Side-chain changes in a nanobody against integrase

This site on integrase posed a mixed chemical problem. An extended segment near the N-terminus offered backbone groups for hydrogen bonding, while the neighboring helices placed leucines among glutamines and charged side chains. A binder had to cover the nonpolar surface and also compensate the polar groups for the water they would lose.

Target sequence: MSRDPSVIDVQAEIAHWQARHAQGNLGAGKFSELSPVVKMACDIYLQAPRSSDQERLRLFRDRLEHHFISSSTQSNYEQLATDCWQRLGTRNR

Starting nanobody (VHH): QWQLVESGGGLVQAGGSLRLSCTASGRTGIIYGDGWYRQTAGNEREWVAFIYAGGSTAYADSVKGRFTISRDNAKNTVYLQMNSLKPEDTAVYYCARMVYDPGTDKLYVYWGQGTPVTVSS

Residues are numbered sequentially along each chain, not by an antibody scheme. All structures were computed, so every effect on binding is a prediction rather than a measurement.

In the starting model, the binder's third variable loop, CDR3, paired with the backbone of target Ser6, Ile8 and Val10. CDR1, CDR2 and part of the framework faced the helices.

1. With Tyr32 to Lys, the predicted association seemed to improve greatly. In CDR1, the tyrosine had rested against target Asp43 and hydrogen-bonded to target Gln47 and Arg63. Lysine instead formed a salt bridge with Asp43, which probably outweighed both the lost hydrogen bonds and a lost contact between binder Met98 and target Gln47. The change was carried forward.

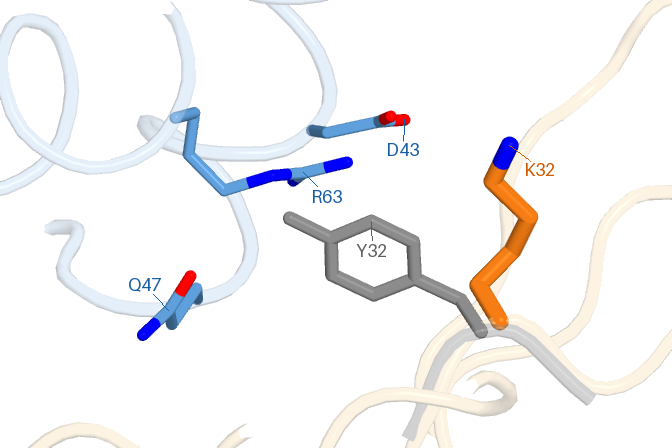
Tyr32 to Lys, with the old side chain gray, the new one orange, and target Asp43, Gln47 and Arg63 blue. Here and below, any dashes link polar atoms that lie close in one sampled model; only those that persist from model to model count as bonds in the text.

2. If Val109 to Phe were made, binding would probably be compromised, according to the prediction. This CDR3 position kept its backbone hydrogen bond to target Ser6 and its contact with target Leu46, but no longer packed against Ser6. The rigid ring may have fitted the space poorly, and valine stayed.

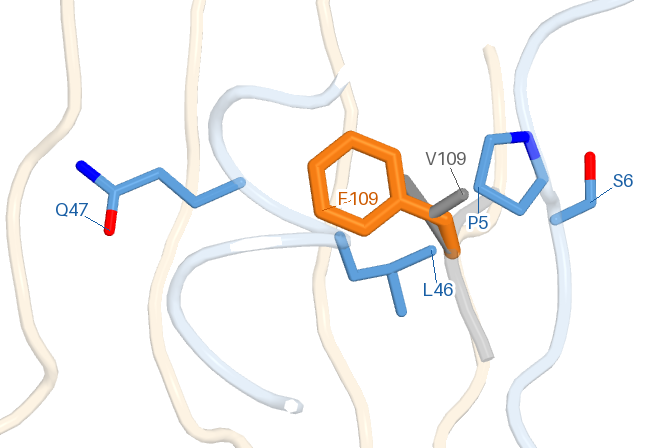
Val109 to Phe, near target Pro5, Ser6, Leu46 and Gln47.

3. The Phe50 to Val variant was predicted to be a far weaker binder than the best design so far. The CDR2 phenylalanine had lain against target Gln47, which valine may have been too short to reach. The variant could not be placed reliably on the target, so that explanation remained tentative. Phenylalanine was retained.

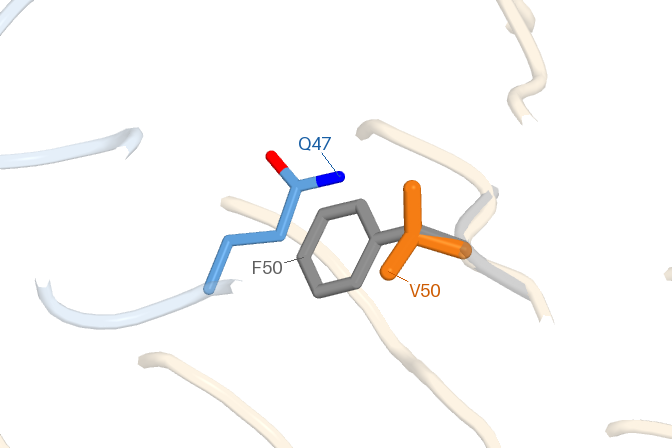
Phe50 to Val, overlaid on the earlier design's pose beside target Gln47.

4. The computed binding call for Lys106 to Asn was a large loss. The CDR3 lysine had stretched across Val7 and Asp9 of the target strand, whereas asparagine reached only Val7. Giving up length and a positive charge near the aspartate plausibly mattered, and the change was dropped.

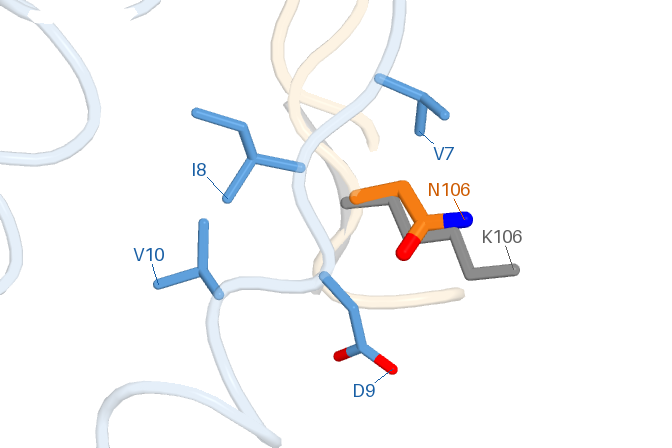
Lys106 to Asn, along target Val7, Ile8, Asp9 and Val10.

5. Asp105 to Tyr likely made the nanobody a tighter binder in the model. Both residues, in CDR3, formed a backbone hydrogen bond with target Val10 and touched target Gln11, so the contacts did not explain the gain. Tyr105 joined Lys32 in the best design so far.

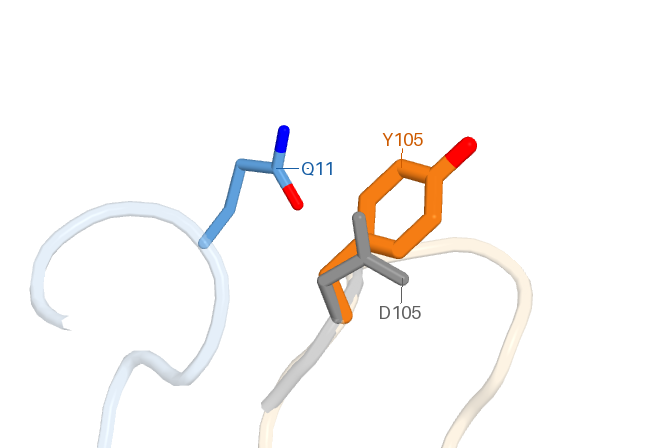
Asp105 to Tyr, beside target Gln11.

6. Ala58 to Leu was predicted to weaken binding sharply. The CDR2 alanine had only grazed target Gln47 and Leu59. Leucine added merely a glancing contact with target Asp62, while binder Trp47 lost contact with target Ala48. The extra bulk may have disturbed neighboring packing, and alanine was kept.

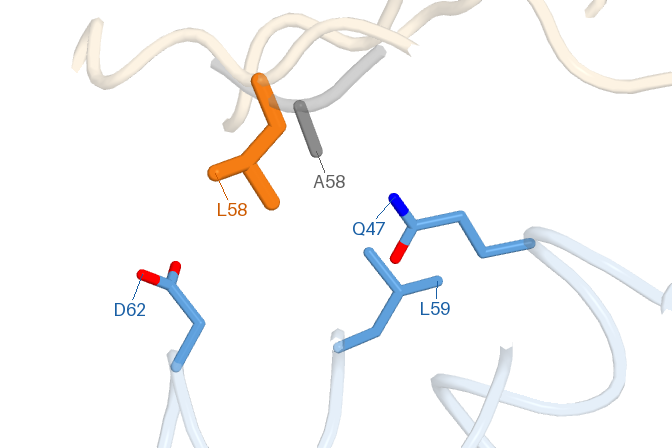
Ala58 to Leu, near target Gln47, Leu59 and Asp62.

7. With Tyr110 to Arg, the modeled association seemed to hold. Neither residue at this CDR3 position engaged the target consistently. Nearby, binder Lys106 gained a salt bridge to target Asp9, and binder Leu107 traded packing against target Asp43 for target Ile8. These shifts brought no clear benefit, so tyrosine remained.

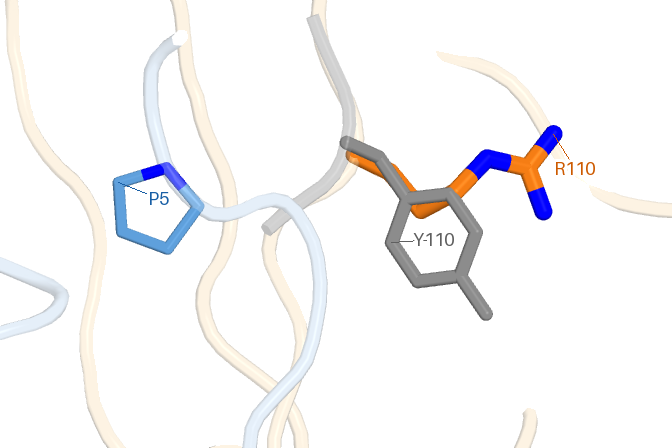
Tyr110 to Arg, near target Pro5.

8. Changing Tyr100 to Arg was expected to compromise binding severely. The CDR3 tyrosine had covered target Val10, but arginine found no lasting partner, perhaps because its charged tip suited that nonpolar surface poorly. New packing of binder Trp47 against target Gln47, and binder Tyr105 against target Val10, did not compensate. The change was set aside.

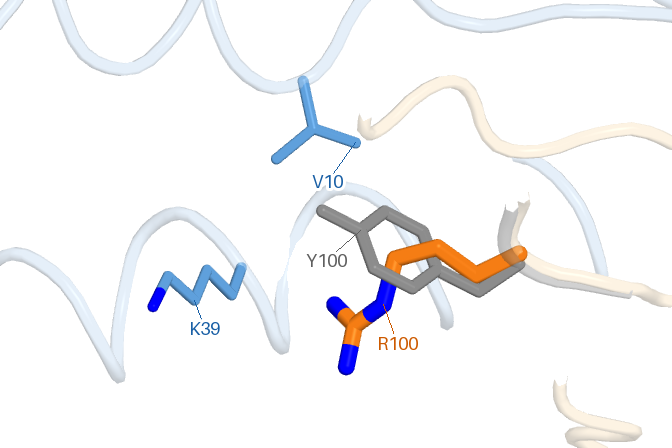
Tyr100 to Arg, with target Val10 and Lys39.

9. The Val109 to Leu variant was a stronger predicted binder than the best design so far. Leucine preserved the backbone bond to target Ser6 and the contact with target Leu46. Binder Trp47 and Met98 both gained packing against target Gln47, although binder Lys106 lost touch with target Asp9. A somewhat longer, flexible aliphatic chain may have let the interface settle better. Leu109 was carried forward.

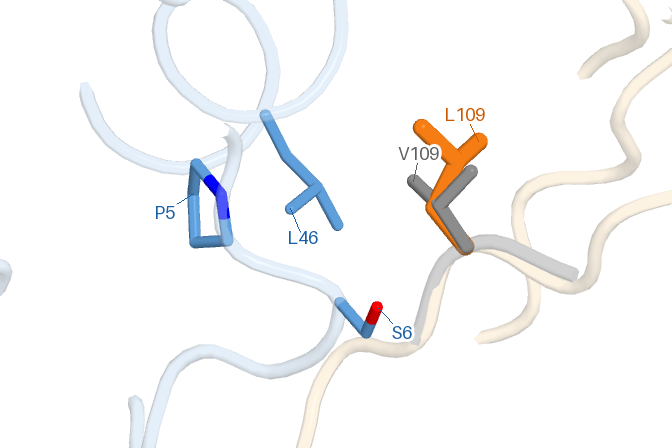
Val109 to Leu, near target Pro5, Ser6 and Leu46.

10. The binding prediction for Lys106 to Phe was a loss. Lysine by now packed only against target Val7, while phenylalanine reached target Asp9 as well. As with asparagine, removing the positive charge near that acid may have been costly, even with the wider contact. Lysine stayed.

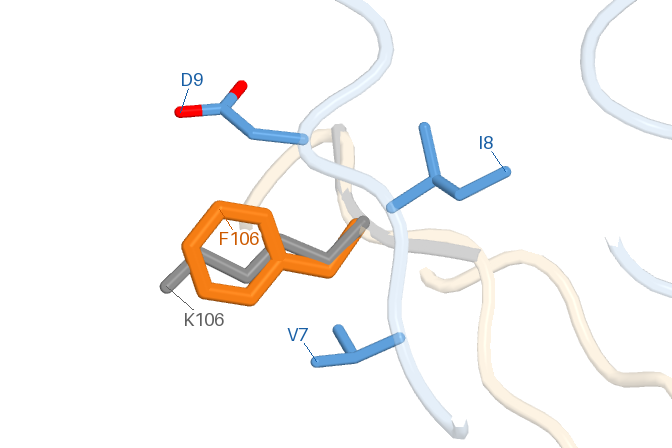
Lys106 to Phe, along target Val7, Ile8 and Asp9.

11. Leu109 to Tyr likely made the nanobody a much looser binder, by the computed comparison. Tyrosine kept the contacts with target Ser6 and Leu46 and extended to target Gln47, which binder Met98 ceased to pack against. Together with the phenylalanine result at 109, this suggested that aromatic rings crowded the spot. Leucine was retained.

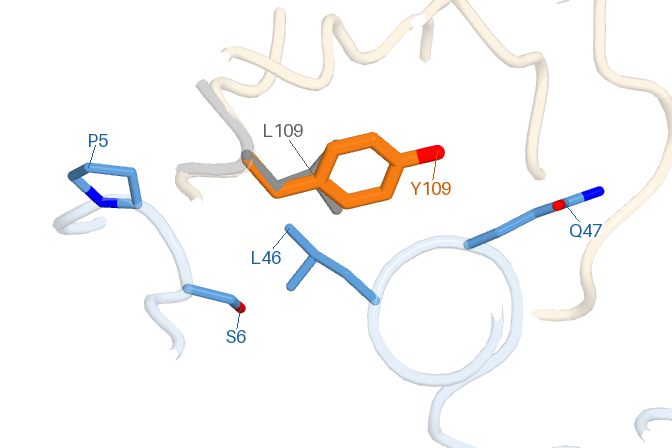
Leu109 to Tyr, near target Pro5, Ser6, Leu46 and Gln47.

12. Leu107 to Phe was predicted to weaken binding. The CDR3 leucine had bonded to the backbone of target Ile8 while nestling against target Cys42, Asp43 and Leu46. Phenylalanine kept all this and also reached target Val10 and Lys39. Binder Tyr100 shifted from that valine to that lysine, and binder Lys106 regained target Asp9. However, binder Lys32 lost its salt bridge to target Asp43, plausibly the larger effect. The change was dropped.

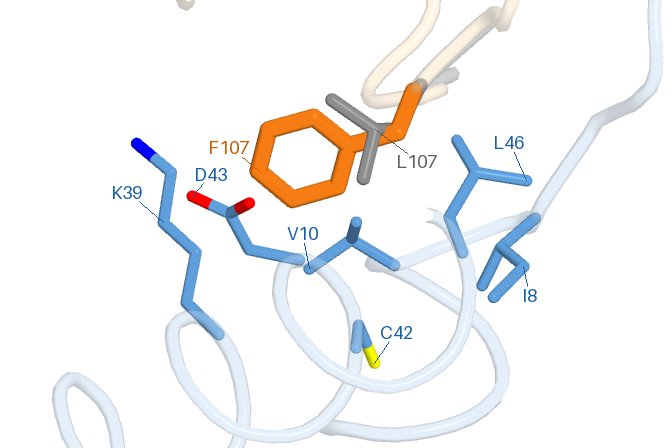
Leu107 to Phe, among target Ile8, Val10, Lys39, Cys42, Asp43 and Leu46.

13. With Tyr105 to Asp, the predicted association seemed to hold. Restoring the original residue preserved the backbone bond to target Val10 and the contact with target Gln11. Tyrosine's earlier advantage was thus not evident with binder Leu109 present, and the contacts offered no reason. Tyr105 stayed.

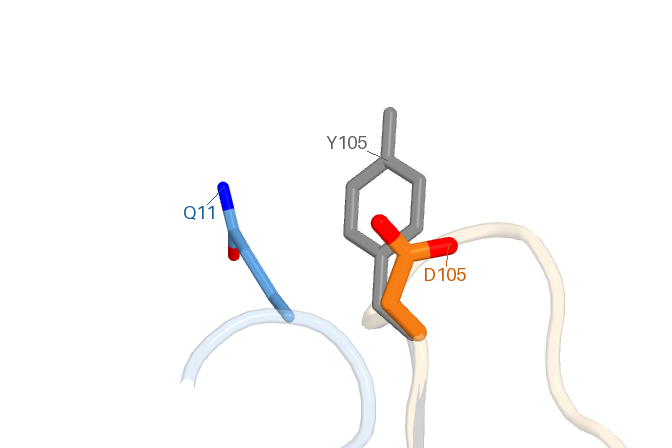
Tyr105 to Asp, beside target Gln11.

14. If Tyr52 to Asp were made, modeled binding would probably be almost untouched. The CDR2 tyrosine had hydrogen-bonded to target Gln47 and leaned on both it and target Arg63, while aspartate made no persistent contact. Those interactions may have been worth little more than contact with water. The change was not adopted.

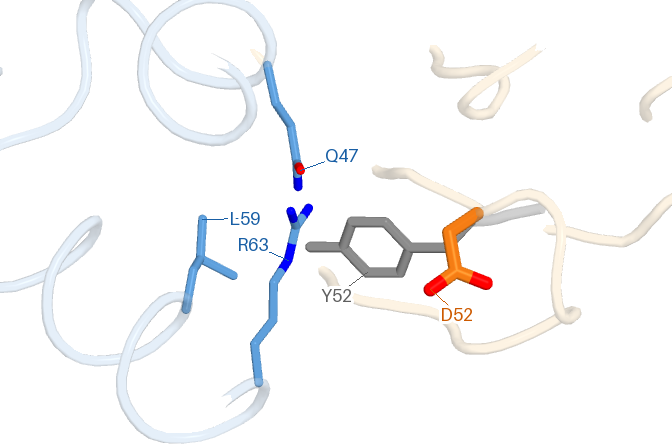
Tyr52 to Asp, near target Gln47, Leu59 and Arg63.

15. The Met98 to Thr variant was computed to be a far weaker binder than the best design so far. From CDR3, methionine had spanned target Asp43, Leu46 and Gln47, whereas threonine just brushed Leu46. The short, polar side chain probably left a gap against the helix, and methionine was kept.

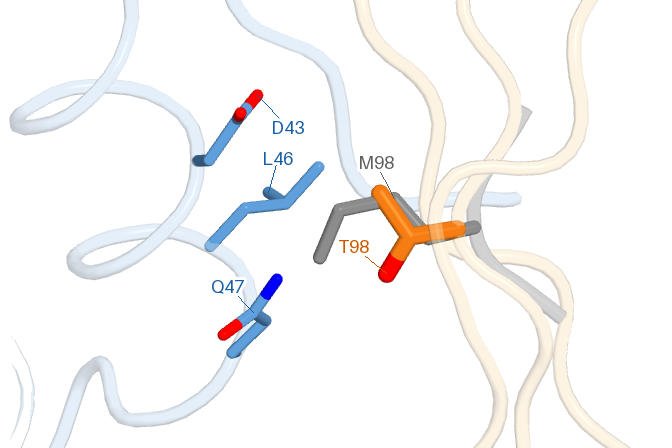
Met98 to Thr, with target Asp43, Leu46 and Gln47.

16. The computed call for Tyr59 to Leu was essentially no change in binding. This CDR2 position hydrogen-bonded to target Arg58 through its backbone, which probably explained why either side chain served. Binder Asp61 gained a backbone hydrogen bond to target Glu55 without evident benefit. Tyrosine remained.

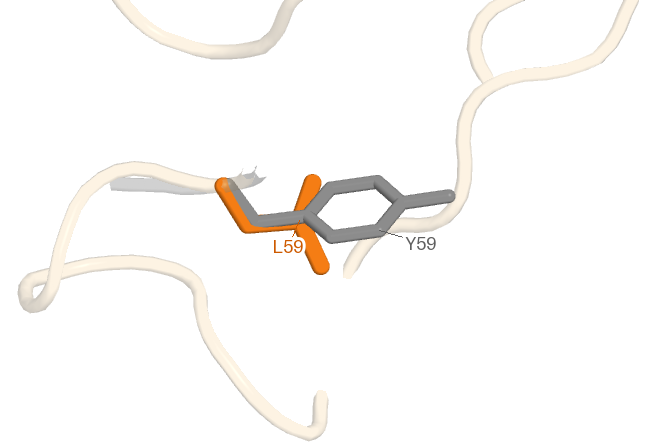
Tyr59 to Leu, with no target residue close enough to be drawn.

17. Tyr105 to Arg likely made the nanobody neither tighter nor looser in predicted binding. Arginine kept the backbone bond to target Val10 and the packing against target Gln11, and added a backbone bond to the latter. Binder Lys106 again touched target Asp9. The position appeared tolerant of either charge, and tyrosine stayed.

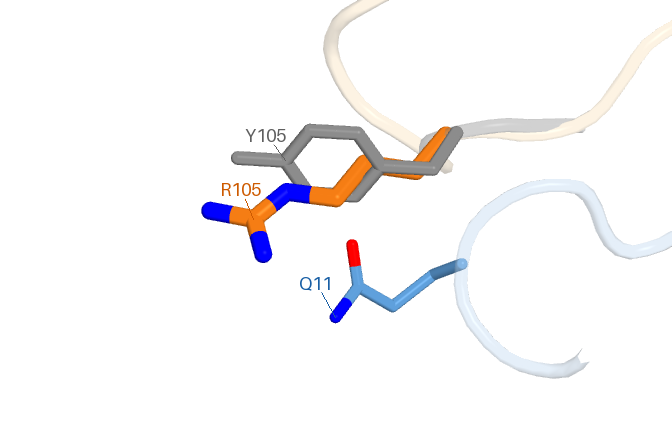
Tyr105 to Arg, beside target Gln11.

The best design overall was design 9, which combined Tyr32 to Lys, Asp105 to Tyr and Val109 to Leu. It was predicted to bind far better than the starting nanobody, and its interface was modeled with confidence.

Final sequence: QWQLVESGGGLVQAGGSLRLSCTASGRTGIIKGDGWYRQTAGNEREWVAFIYAGGSTAYADSVKGRFTISRDNAKNTVYLQMNSLKPEDTAVYYCARMVYDPGTYKLYLYWGQGTPVTVSS

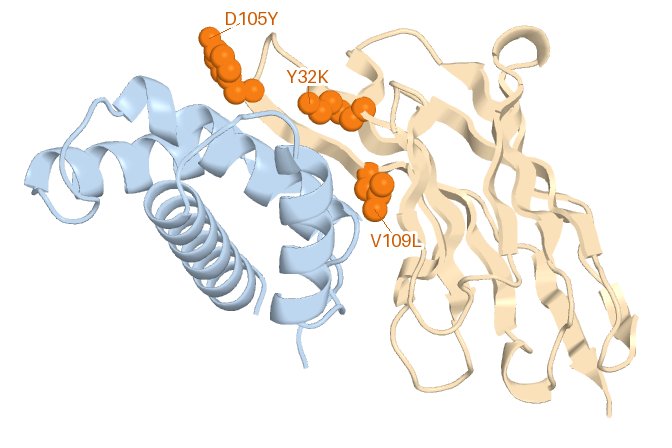
The final complex, with the target pale blue, the binder pale orange, and the side chains that differ from the start as orange spheres.

Against this target, the predictions favored a CDR3 that paired its backbone with the target's N-terminal segment and pressed nonpolar side chains onto the helix around target Leu46. In the binder, that meant a long methionine at 98 and leucines at 107 and 109. They also favored lysine at 32 opposite target Asp43, lysine at 106 near target Asp9, and aromatic rings at 50 and 100 against target Gln47 and Val10, respectively.

Binder positions 52, 59 and 110 tolerated the replacements tried, and the preference for tyrosine at 105 was uncertain. The predictions argued against aromatic rings at 107 or 109, extra bulk at 58, shorter side chains at 50 or 98, arginine at 100, and neutral residues at 106. Reaching more of the target was not enough, since the favored side chains appeared to match local shape and charge while leaving the important neighboring contacts intact.